# Point mutations in a nanobody against a Cohnella DUF3168 protein

The target is a DUF3168 domain-containing protein from Cohnella sp. AR92.

Target sequence: MNFEEALTYELETIPGLSGKVYPISTPGKGAPYAQYQSSFGRQDKALAGHLVSKSIEGEINLFAKSYGELKDLENVAIALIVGFEQRTIGDDGPFVYEITYEQPVEMFESAPKLHRCVISFNVHI

Starting nanobody, numbered sequentially along the chain: QVQLVETGGGLVQPGGSLRLSCTASGFTGRIYYMTWYRQAPGKQRELVAVIAIVGNSTNYTDSVRGRFTISRDNTKNMVYLQMNSLKPEDTAVYYCNVNGNDSWGQGTQVTVSS

The predicted pose of the binder on its target:
């Protein structure tokens, strides 16, 4: 499976998110749920030519009805993605050499009345 | 090599309680989170609960929320599952897991019946 499929597989191992991880768009209801998006990978280069590894930038958005629930999901999701380092993710997905993430950004979405967290990450596969 | 040992299962009546324990040994990396799964006869293994080391943050599948509590012991790489108000549909073999690793223990049988 590709990186995006493997990320979905792994995020759905968070018990409250089984069947609730969506690419790009959100359902607008049925919280808690997660949404992800990723950029196309960029190829890292070595002095002698192109490396086989690539870097993918992406973000995970978590949505929950309360701040406490959001914070629990946020901490679990961070632990999950940090745990990708030096292992194959998903069901026969890519091997992750390194992953980093930025300080999560938390906000409130007034229309759906949901707390939202954005976790921006960079992964080398 | 990671070894996982689940204990604390048994036979209980509906409404009863059990406390499961899991120890992880032989793990040389850092533990970021631990998960409980269960598998009923003829069914796929399903998620029950997760605990992240950071913040001791927890999440539960809807069918056990409010009845089960996952917790851990910081000093011993141990995780627990306190199961209250048990129902016949909770009957399964319970397994723990570390970091989504592909290693599994033998599990511990929980049977809820009159």
């Amino acid at each position: 499976m590709n990186f995006e499929e493997a990320l979905t597989y792994e995020l759905e191992t968070i018990p409250g998110l089984s069947g609730k991880v969506y690419p790009i768009s959100t359902p607008g209801k049925g919280a808690p749920y997660a949404q992800y998006q990723s950029s196309f990978g960029r190829q890292d280069k070595a002095l002698a030519g192109h490396l086989v590894s690539k870097s993918i930038e992406g973000e995970i958005n978590l949505f929950a009805k309360s701040y406490g629930e959001l914070k629990d999901l946020e901490n679990v999701a961070i632990a999950l993605i940090v745990g990708f380092e030096q292992r194959t993710i998903g069901d026969d997905g890519p091997f992750v050499y390194e992953i980093t993430y930025e300080q999560p950004v938390e906000m409130f979405e007034s229309a759906p009345k949901l707390h939202r967290c954005v976790i921006s990450f960079n992964v080398h596969i | 090599q990671v070894q996982l040992v689940e204990t604390g299962g048994g036979l209980v009546q509906p409404g009863g309680s059990l406390r499961l324990s899991c120890t992880a040994s032989g793990f040389t990396g850092r533990i970021y989170y631990m998960t409980w799964y269960r598998q009923a006869p003829g069914k796929q293994r399903e998620l029950v609960a997760v605990i992240a080391i950071v913040g001791n943050s927890t999440n539960y599948t809807d069918s056990v929320r409010g009845r089960f509590t996952i917790s851990r012991d910081n000093t011993k790489n141990m995780v627990y599952l306190q199961m209250n108000s048990l129902k016949p549909e909770d009957t399964a073999v319970y397994y723990c897991n570390v970091n989504g690793n592909d290693s599994w223990g033998q599990g511990t049988q929980v049977t809820v019946s009159s």

All structures and outcomes here are computed predictions, and none rests on a binding measurement.

## The CDR3 loop

Trial 1 applies G100Q to the starting nanobody, the initial template (the best design so far, on which each mutation is made). Binder G100, in CDR3, only grazes target R87. The variant's predicted affinity sinks below the template's. The glutamine rests against target T13, but this neutral contact apparently does not repay the loss of a small, flexible glycine.

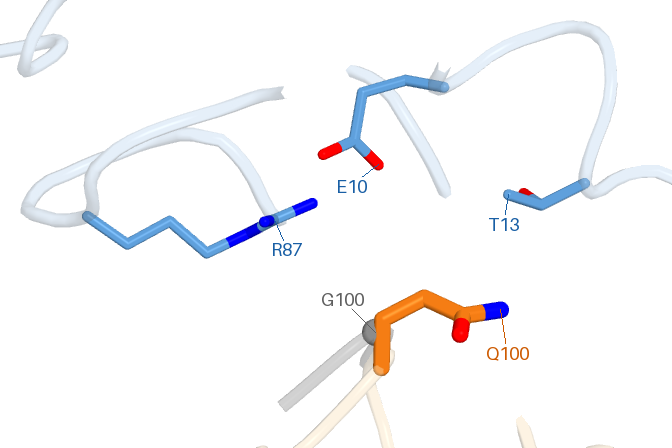
G100Q near target E10, T13 and R87, with the old side chain in gray, the new one in orange and target residues in blue. The close-ups each come from a single predicted structure, whose polar contacts are dashed; the description keeps to bonds found in a majority of the models.

Trial 2 tests N101G at the next CDR3 position, where the asparagine has no lasting contact with the target. The modelled complex is likely looser than with the template. Glycine makes no lasting contact either, so the interface does not explain the loss; extra freedom in the loop is one possibility.

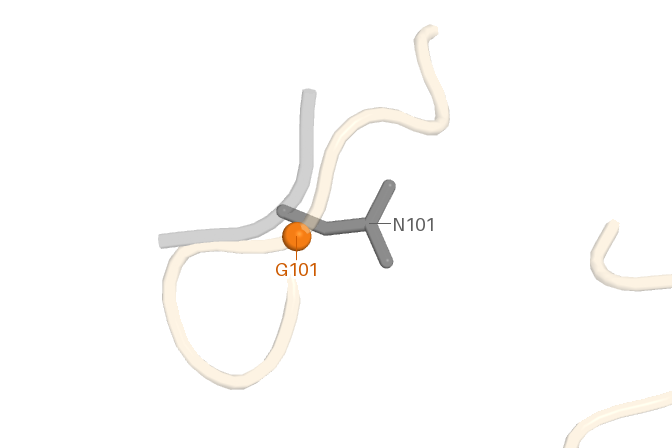
N101G, with no target residue close enough to be drawn.

## CDR2 and the periphery of the interface

Trial 3 introduces N59R in CDR2. Binder N59 lightly brushes the target's I14–G16 loop and its helical residues D72, L73 and V76. The prediction flags an affinity gain. The arginine lies against target P15 and L73, hydrogen-bonds to the P15 backbone and forms a salt bridge with E69. Its long, flexible side chain probably fills a space that asparagine only borders. N59R is carried into the template.

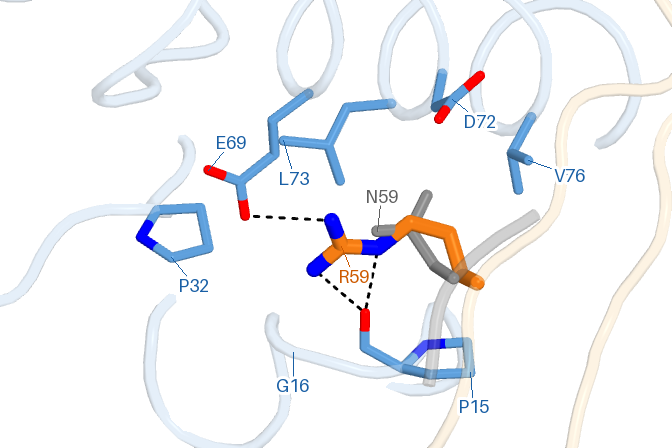
N59R among target P15, G16, E69, D72, L73 and V76.

Trial 4 makes the CDR1 mutation R30K, replacing an arginine that does not steadily engage the target. This variant is predicted to bind about as tightly as the template. The lysine also stays clear of the target and keeps the positive charge, so the interface probably sees little difference. The template retains R30.

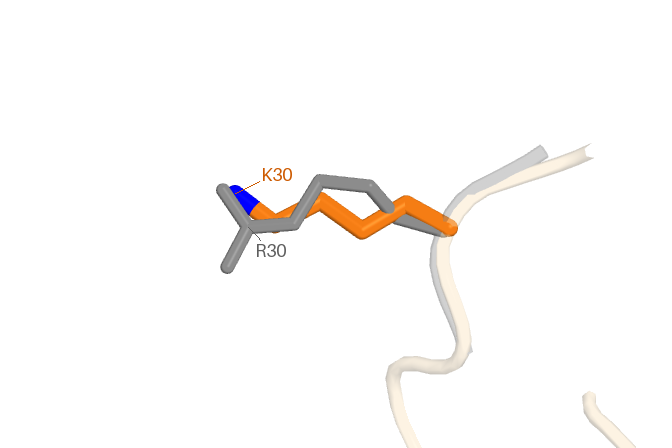
R30K, with no target residue within drawing range.

Trial 5 tests N99R in CDR3, where the asparagine makes glancing contact with target G83 and R87. With this mutation, the computed verdict for binding is severe impairment. No reliable binding pose emerges, so new contacts cannot be assigned. A much longer, positive side chain may be crowded here, or repelled by target R87.

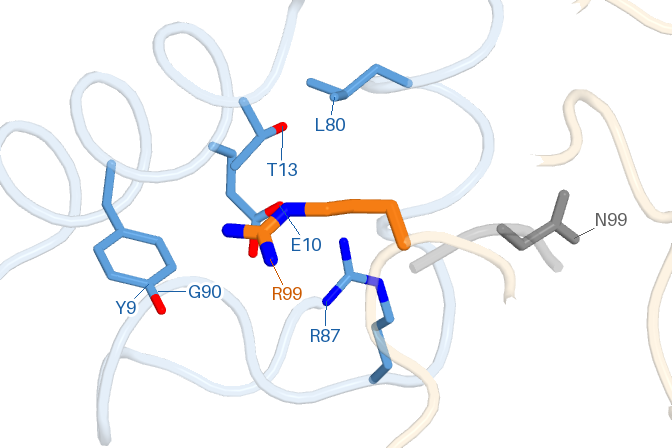
N99R overlaid on the template's pose, near target Y9, E10, T13, L80 and R87.

Trial 6 introduces R59Y, removing the binder arginine that touches target P15 and L73 and bonds to E69 and the P15 backbone. Predicted affinity falls far below the template's. The variant cannot be placed on the target with confidence. A broad, rigid ring probably cannot follow the path that a flexible chain takes between the target's loop and helix.

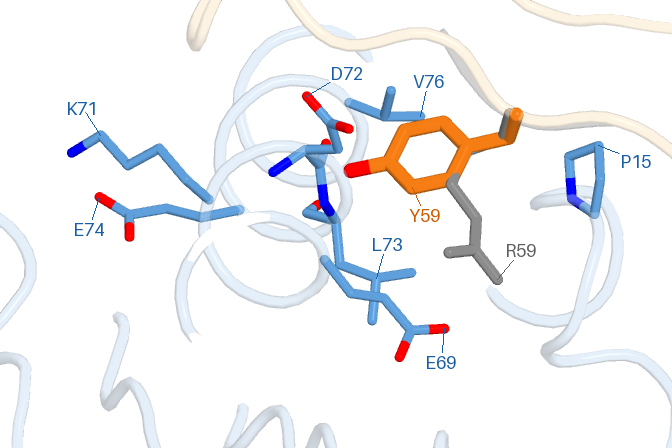
R59Y overlaid on the template's pose, near target P15, E69, D72, L73 and V76.

Trial 7 returns to CDR3 with G100Y, at the glycine that skims target R87. The complex is expected to be much looser than with the template. Its binding geometry is uncertain. As with glutamine, added neutral bulk brings no benefit here, and the ring may be harder still to accommodate.

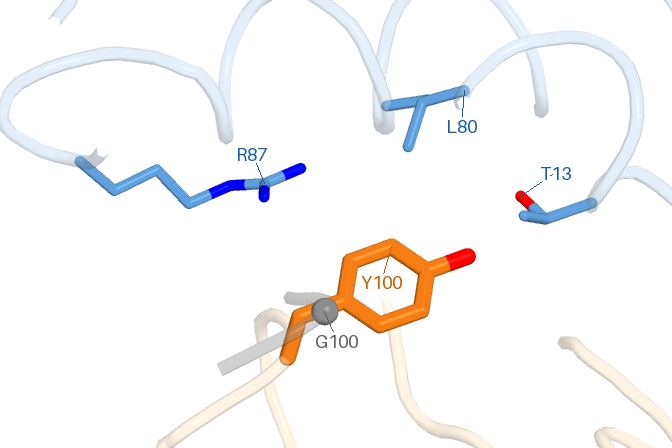
G100Y near target T13, L80 and R87.

## CDR2 along the target helix

Trial 8 tests G55L in CDR2, where the glycine only just reaches target N75. The model flags a large affinity loss and yields no dependable pose. Glycine can adopt backbone angles that are unfavorable for leucine, so the mutation may distort the loop that faces the target helix.

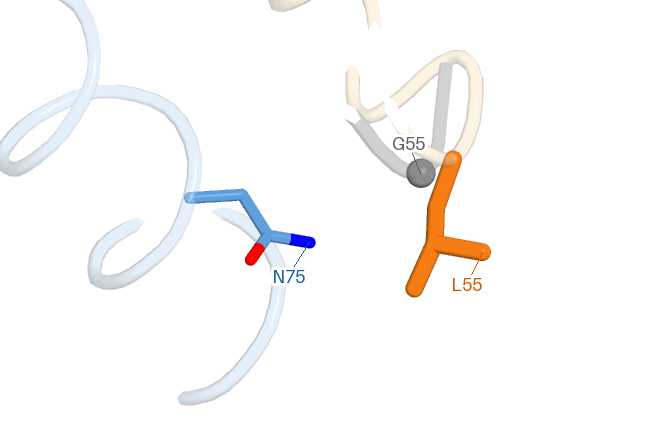
G55L overlaid on the template's pose, beside target N75.

Trial 9 introduces S57R. Binder S57, also in CDR2, sits against target D72 and N75 and hydrogen-bonds to both. The variant is predicted to bind far less tightly than the template. No well-defined complex results. Although arginine could in principle pair with D72, it is probably too long for a site where serine already meets the helix.

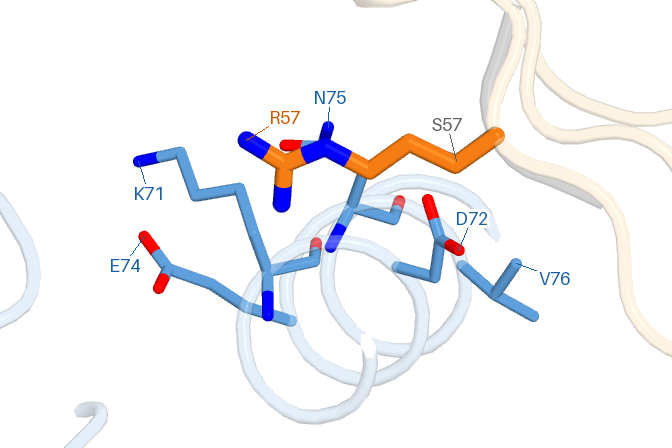
S57R overlaid on the template's pose, near target K71, D72, E74, N75 and V76.

Trial 10 makes S57E, replacing the same serine and its hydrogen bonds to target D72 and N75. The predicted effect on binding is a major impairment. The nanobody adopts a different pose, in which the glutamate touches target V82. Repulsion from D72 may contribute, but the loss with either charge suggests that size matters more.

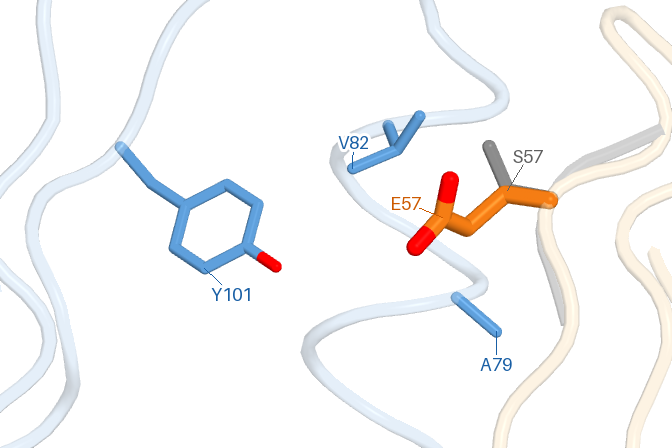
S57E with the earlier binder overlaid on the variant's pose, near target A79, V82 and Y101.

## The CDR1 and CDR3 loops

Trial 11 tests Y33A in CDR1, where the tyrosine lies over target A79 and L80. The variant's computed affinity drops well below the template's. No trustworthy pose is found. Alanine is probably too short to cover this nonpolar patch of helix, which suits the flat face of an aromatic ring.

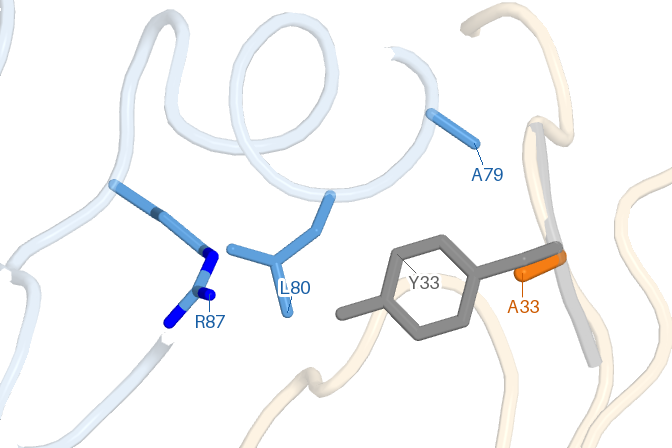
Y33A overlaid on the template's pose, near target A79, L80 and R87.

Trial 12 introduces G100E at the CDR3 glycine, whose only contact is a faint one with target R87. The modelled complex is likely much looser than with the template. The pose is unresolved. A carboxylate might have paired with R87, but target E10 is also nearby and may repel it.

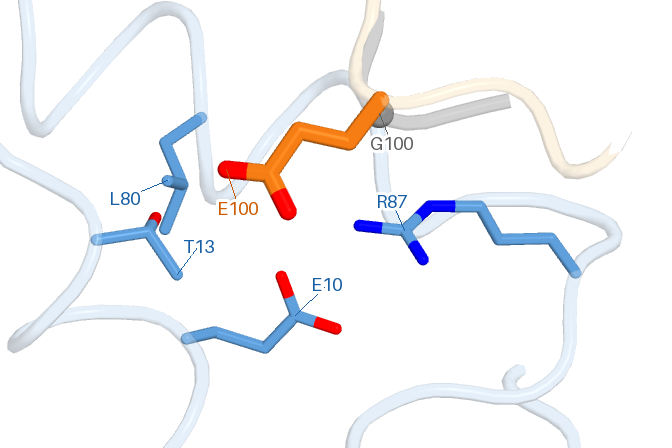
G100E overlaid on the template's pose, near target E10, T13, L80 and R87.

Trial 13 tests G100R, again replacing the glycine at the fringe of target R87. The calculation flags a gain in affinity. The arginine forms a salt bridge with target E10, although it also comes close to the like charge of R87. Since glutamine, tyrosine and glutamate all fare worse than glycine, the benefit probably comes from a positive charge reaching E10 and not from added bulk. G100R joins N59R in the template.

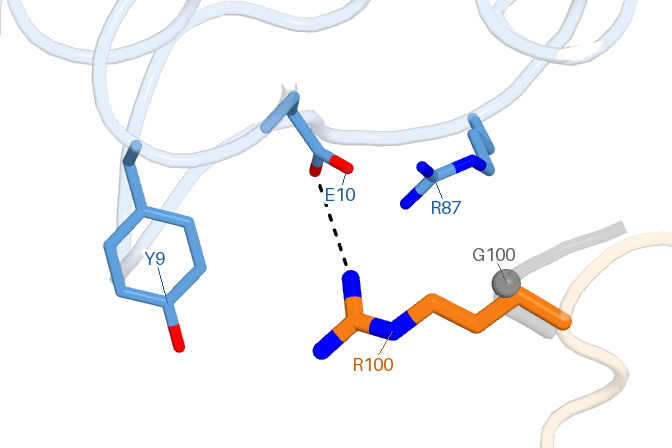
G100R near target Y9, E10 and R87.

## The helix face under CDR1 and CDR2

Trial 14 introduces A52L in CDR2, where the alanine nestles against target N75 and V76. This variant is predicted to bind much more weakly than the template. Its placement on the target is unreliable. Leucine suits valine chemically, but a methyl group seems to fill the available room, and a larger group would hold the loop off the helix.

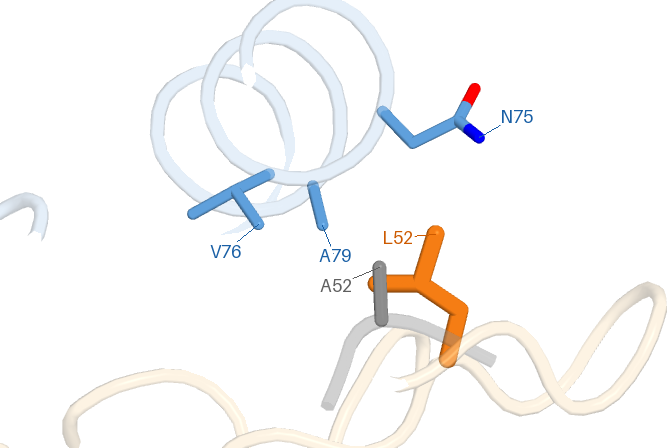
A52L near target N75, V76 and A79.

Trial 15 tests S57T, adding a methyl group to the serine that hydrogen-bonds to target D72 and N75. The computed verdict is a large impairment of binding. Threonine still touches both residues and adds V76, but of the hydrogen bonds it keeps only the one to N75.

Elsewhere, binder Y33 gains contact with target V76, binder V54 meets target N75, and binder N99 forms a backbone hydrogen bond with target R87. Binder Y32 loses target G83, and binder A52 loses target N75. These mixed changes do not readily explain so large a drop, though the lost bond to D72 and a tight fit around position 57 may both contribute.

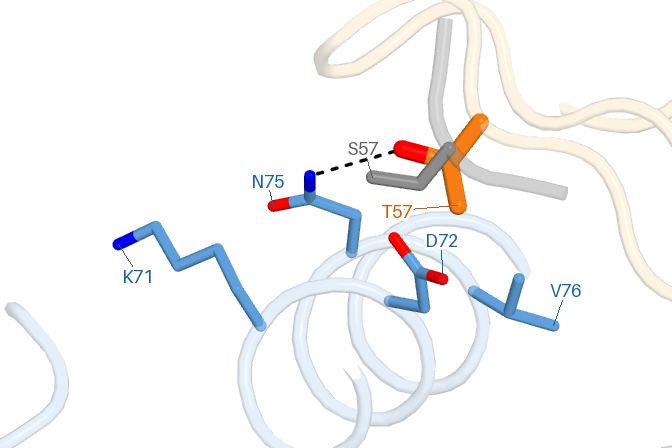
S57T near target K71, D72, N75 and V76.

Trial 16 makes the CDR1 mutation Y32M, replacing a tyrosine that spans target A79, V82 and G83. Predicted affinity slips below the template's. Methionine keeps the contacts with A79 and V82 but loses G83. A glycine leaves a flat spot on a helix, which a ring probably covers better than a narrow chain does.

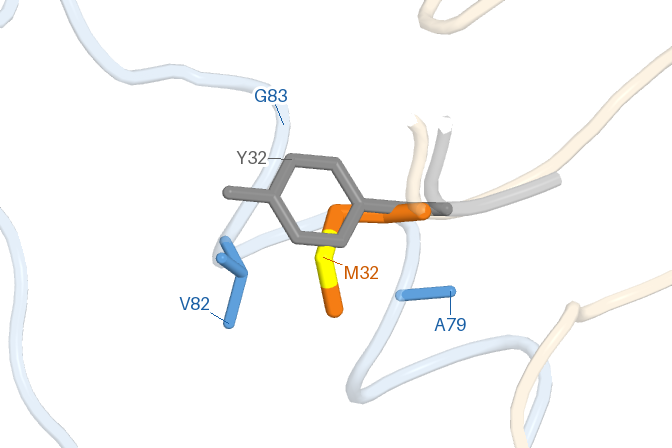
Y32M against target A79, V82 and G83.

Trial 17 introduces Y33R at the neighboring tyrosine, which covers target A79 and L80. The complex is predicted to be far looser than with the template. No credible pose is obtained. Arginine has the length that alanine lacks, but it probably makes a poor substitute for the ring because it brings a charge onto a nonpolar surface.

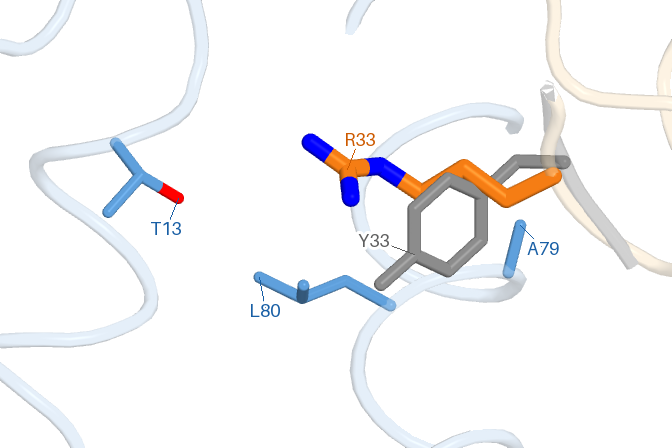
Y33R overlaid on the template's pose, near target T13, A79 and L80.

Trial 18 tests Y33S, again removing the ring from target A79 and L80. The prediction flags a steep affinity loss, and the variant settles into no clear pose. Serine offers a hydroxyl without the ring. Together with the alanine and arginine results, this suggests that the tyrosine's broad nonpolar surface is what counts.

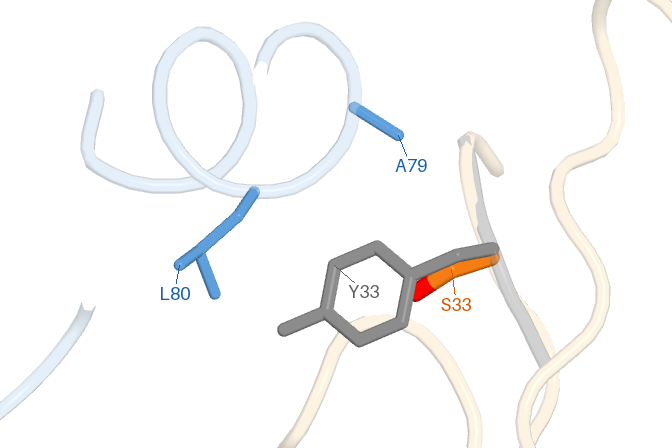
Y33S overlaid on the template's pose, near target A79 and L80.

Trial 19 introduces R59M. Binder R59 lies along target P15 and L73, with a hydrogen bond to the P15 backbone and a salt bridge to E69. The variant is expected to bind about as tightly as the template. Methionine gives up both polar interactions and instead contacts target I14, D72, L73 and V76. The salt bridge thus seems dispensable if a long, flexible side chain supplies other packing, which the shorter asparagine and rigid tyrosine apparently cannot. The template retains R59.

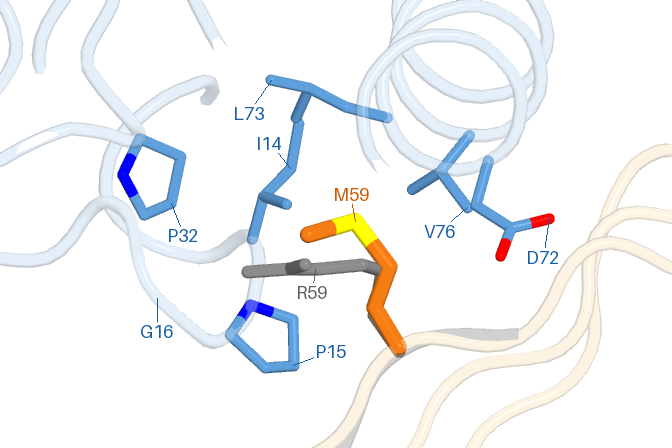
R59M among target I14, P15, D72, L73 and V76.

## The interface as a whole

The best design is N59R+G100R. It is predicted to bind more tightly than the starting nanobody, and its modelled interface carries moderate confidence.

Final sequence: QVQLVETGGGLVQPGGSLRLSCTASGFTGRIYYMTWYRQAPGKQRELVAVIAIVGNSTRYTDSVRGRFTISRDNTKNMVYLQMNSLKPEDTAVYYCNVNRNDSWGQGTQVTVSS

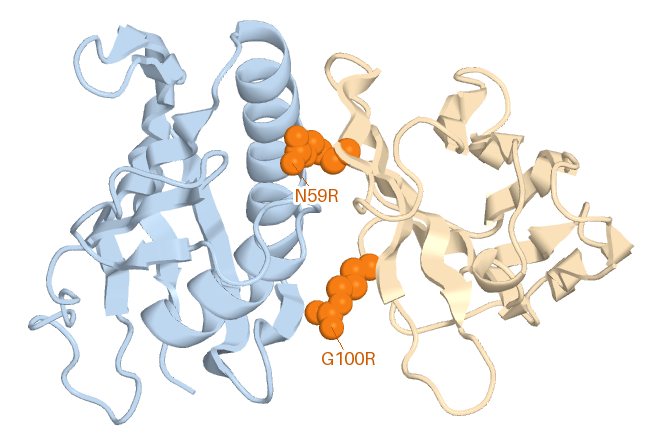
The final complex, with the target in pale blue, the binder in pale orange and the side chains of N59R+G100R as orange spheres.

The predictions favor a binder that fits closely along the target helix from D72 to G83. At the nonpolar end, they favor aromatic rings: binder Y33 over target A79 and L80, and binder Y32 over A79, V82 and G83. Toward the other end they favor small residues, with binder A52 against target N75 and V76, S57 hydrogen-bonding to D72 and N75, and glycine at position 55. Binder L47 and V50 add nonpolar contact with target P15, and V50 also with V76, though neither position is tested.

The predicted gains lie at the edges of this core, where the starting residues make only light contact. Binder position 59 suits a long, flexible side chain, either arginine or methionine, between the target's P15 loop and L73. Position 100 suits an arginine that reaches target E10.

The predictions disfavor enlarging binder positions 52, 55 or 57, even by a single methyl group at 57, and replacing either CDR1 tyrosine with the non-aromatic residues tried. They also weigh against tyrosine at 59, arginine at 99, neutral or acidic bulk at 100, and glycine at 101.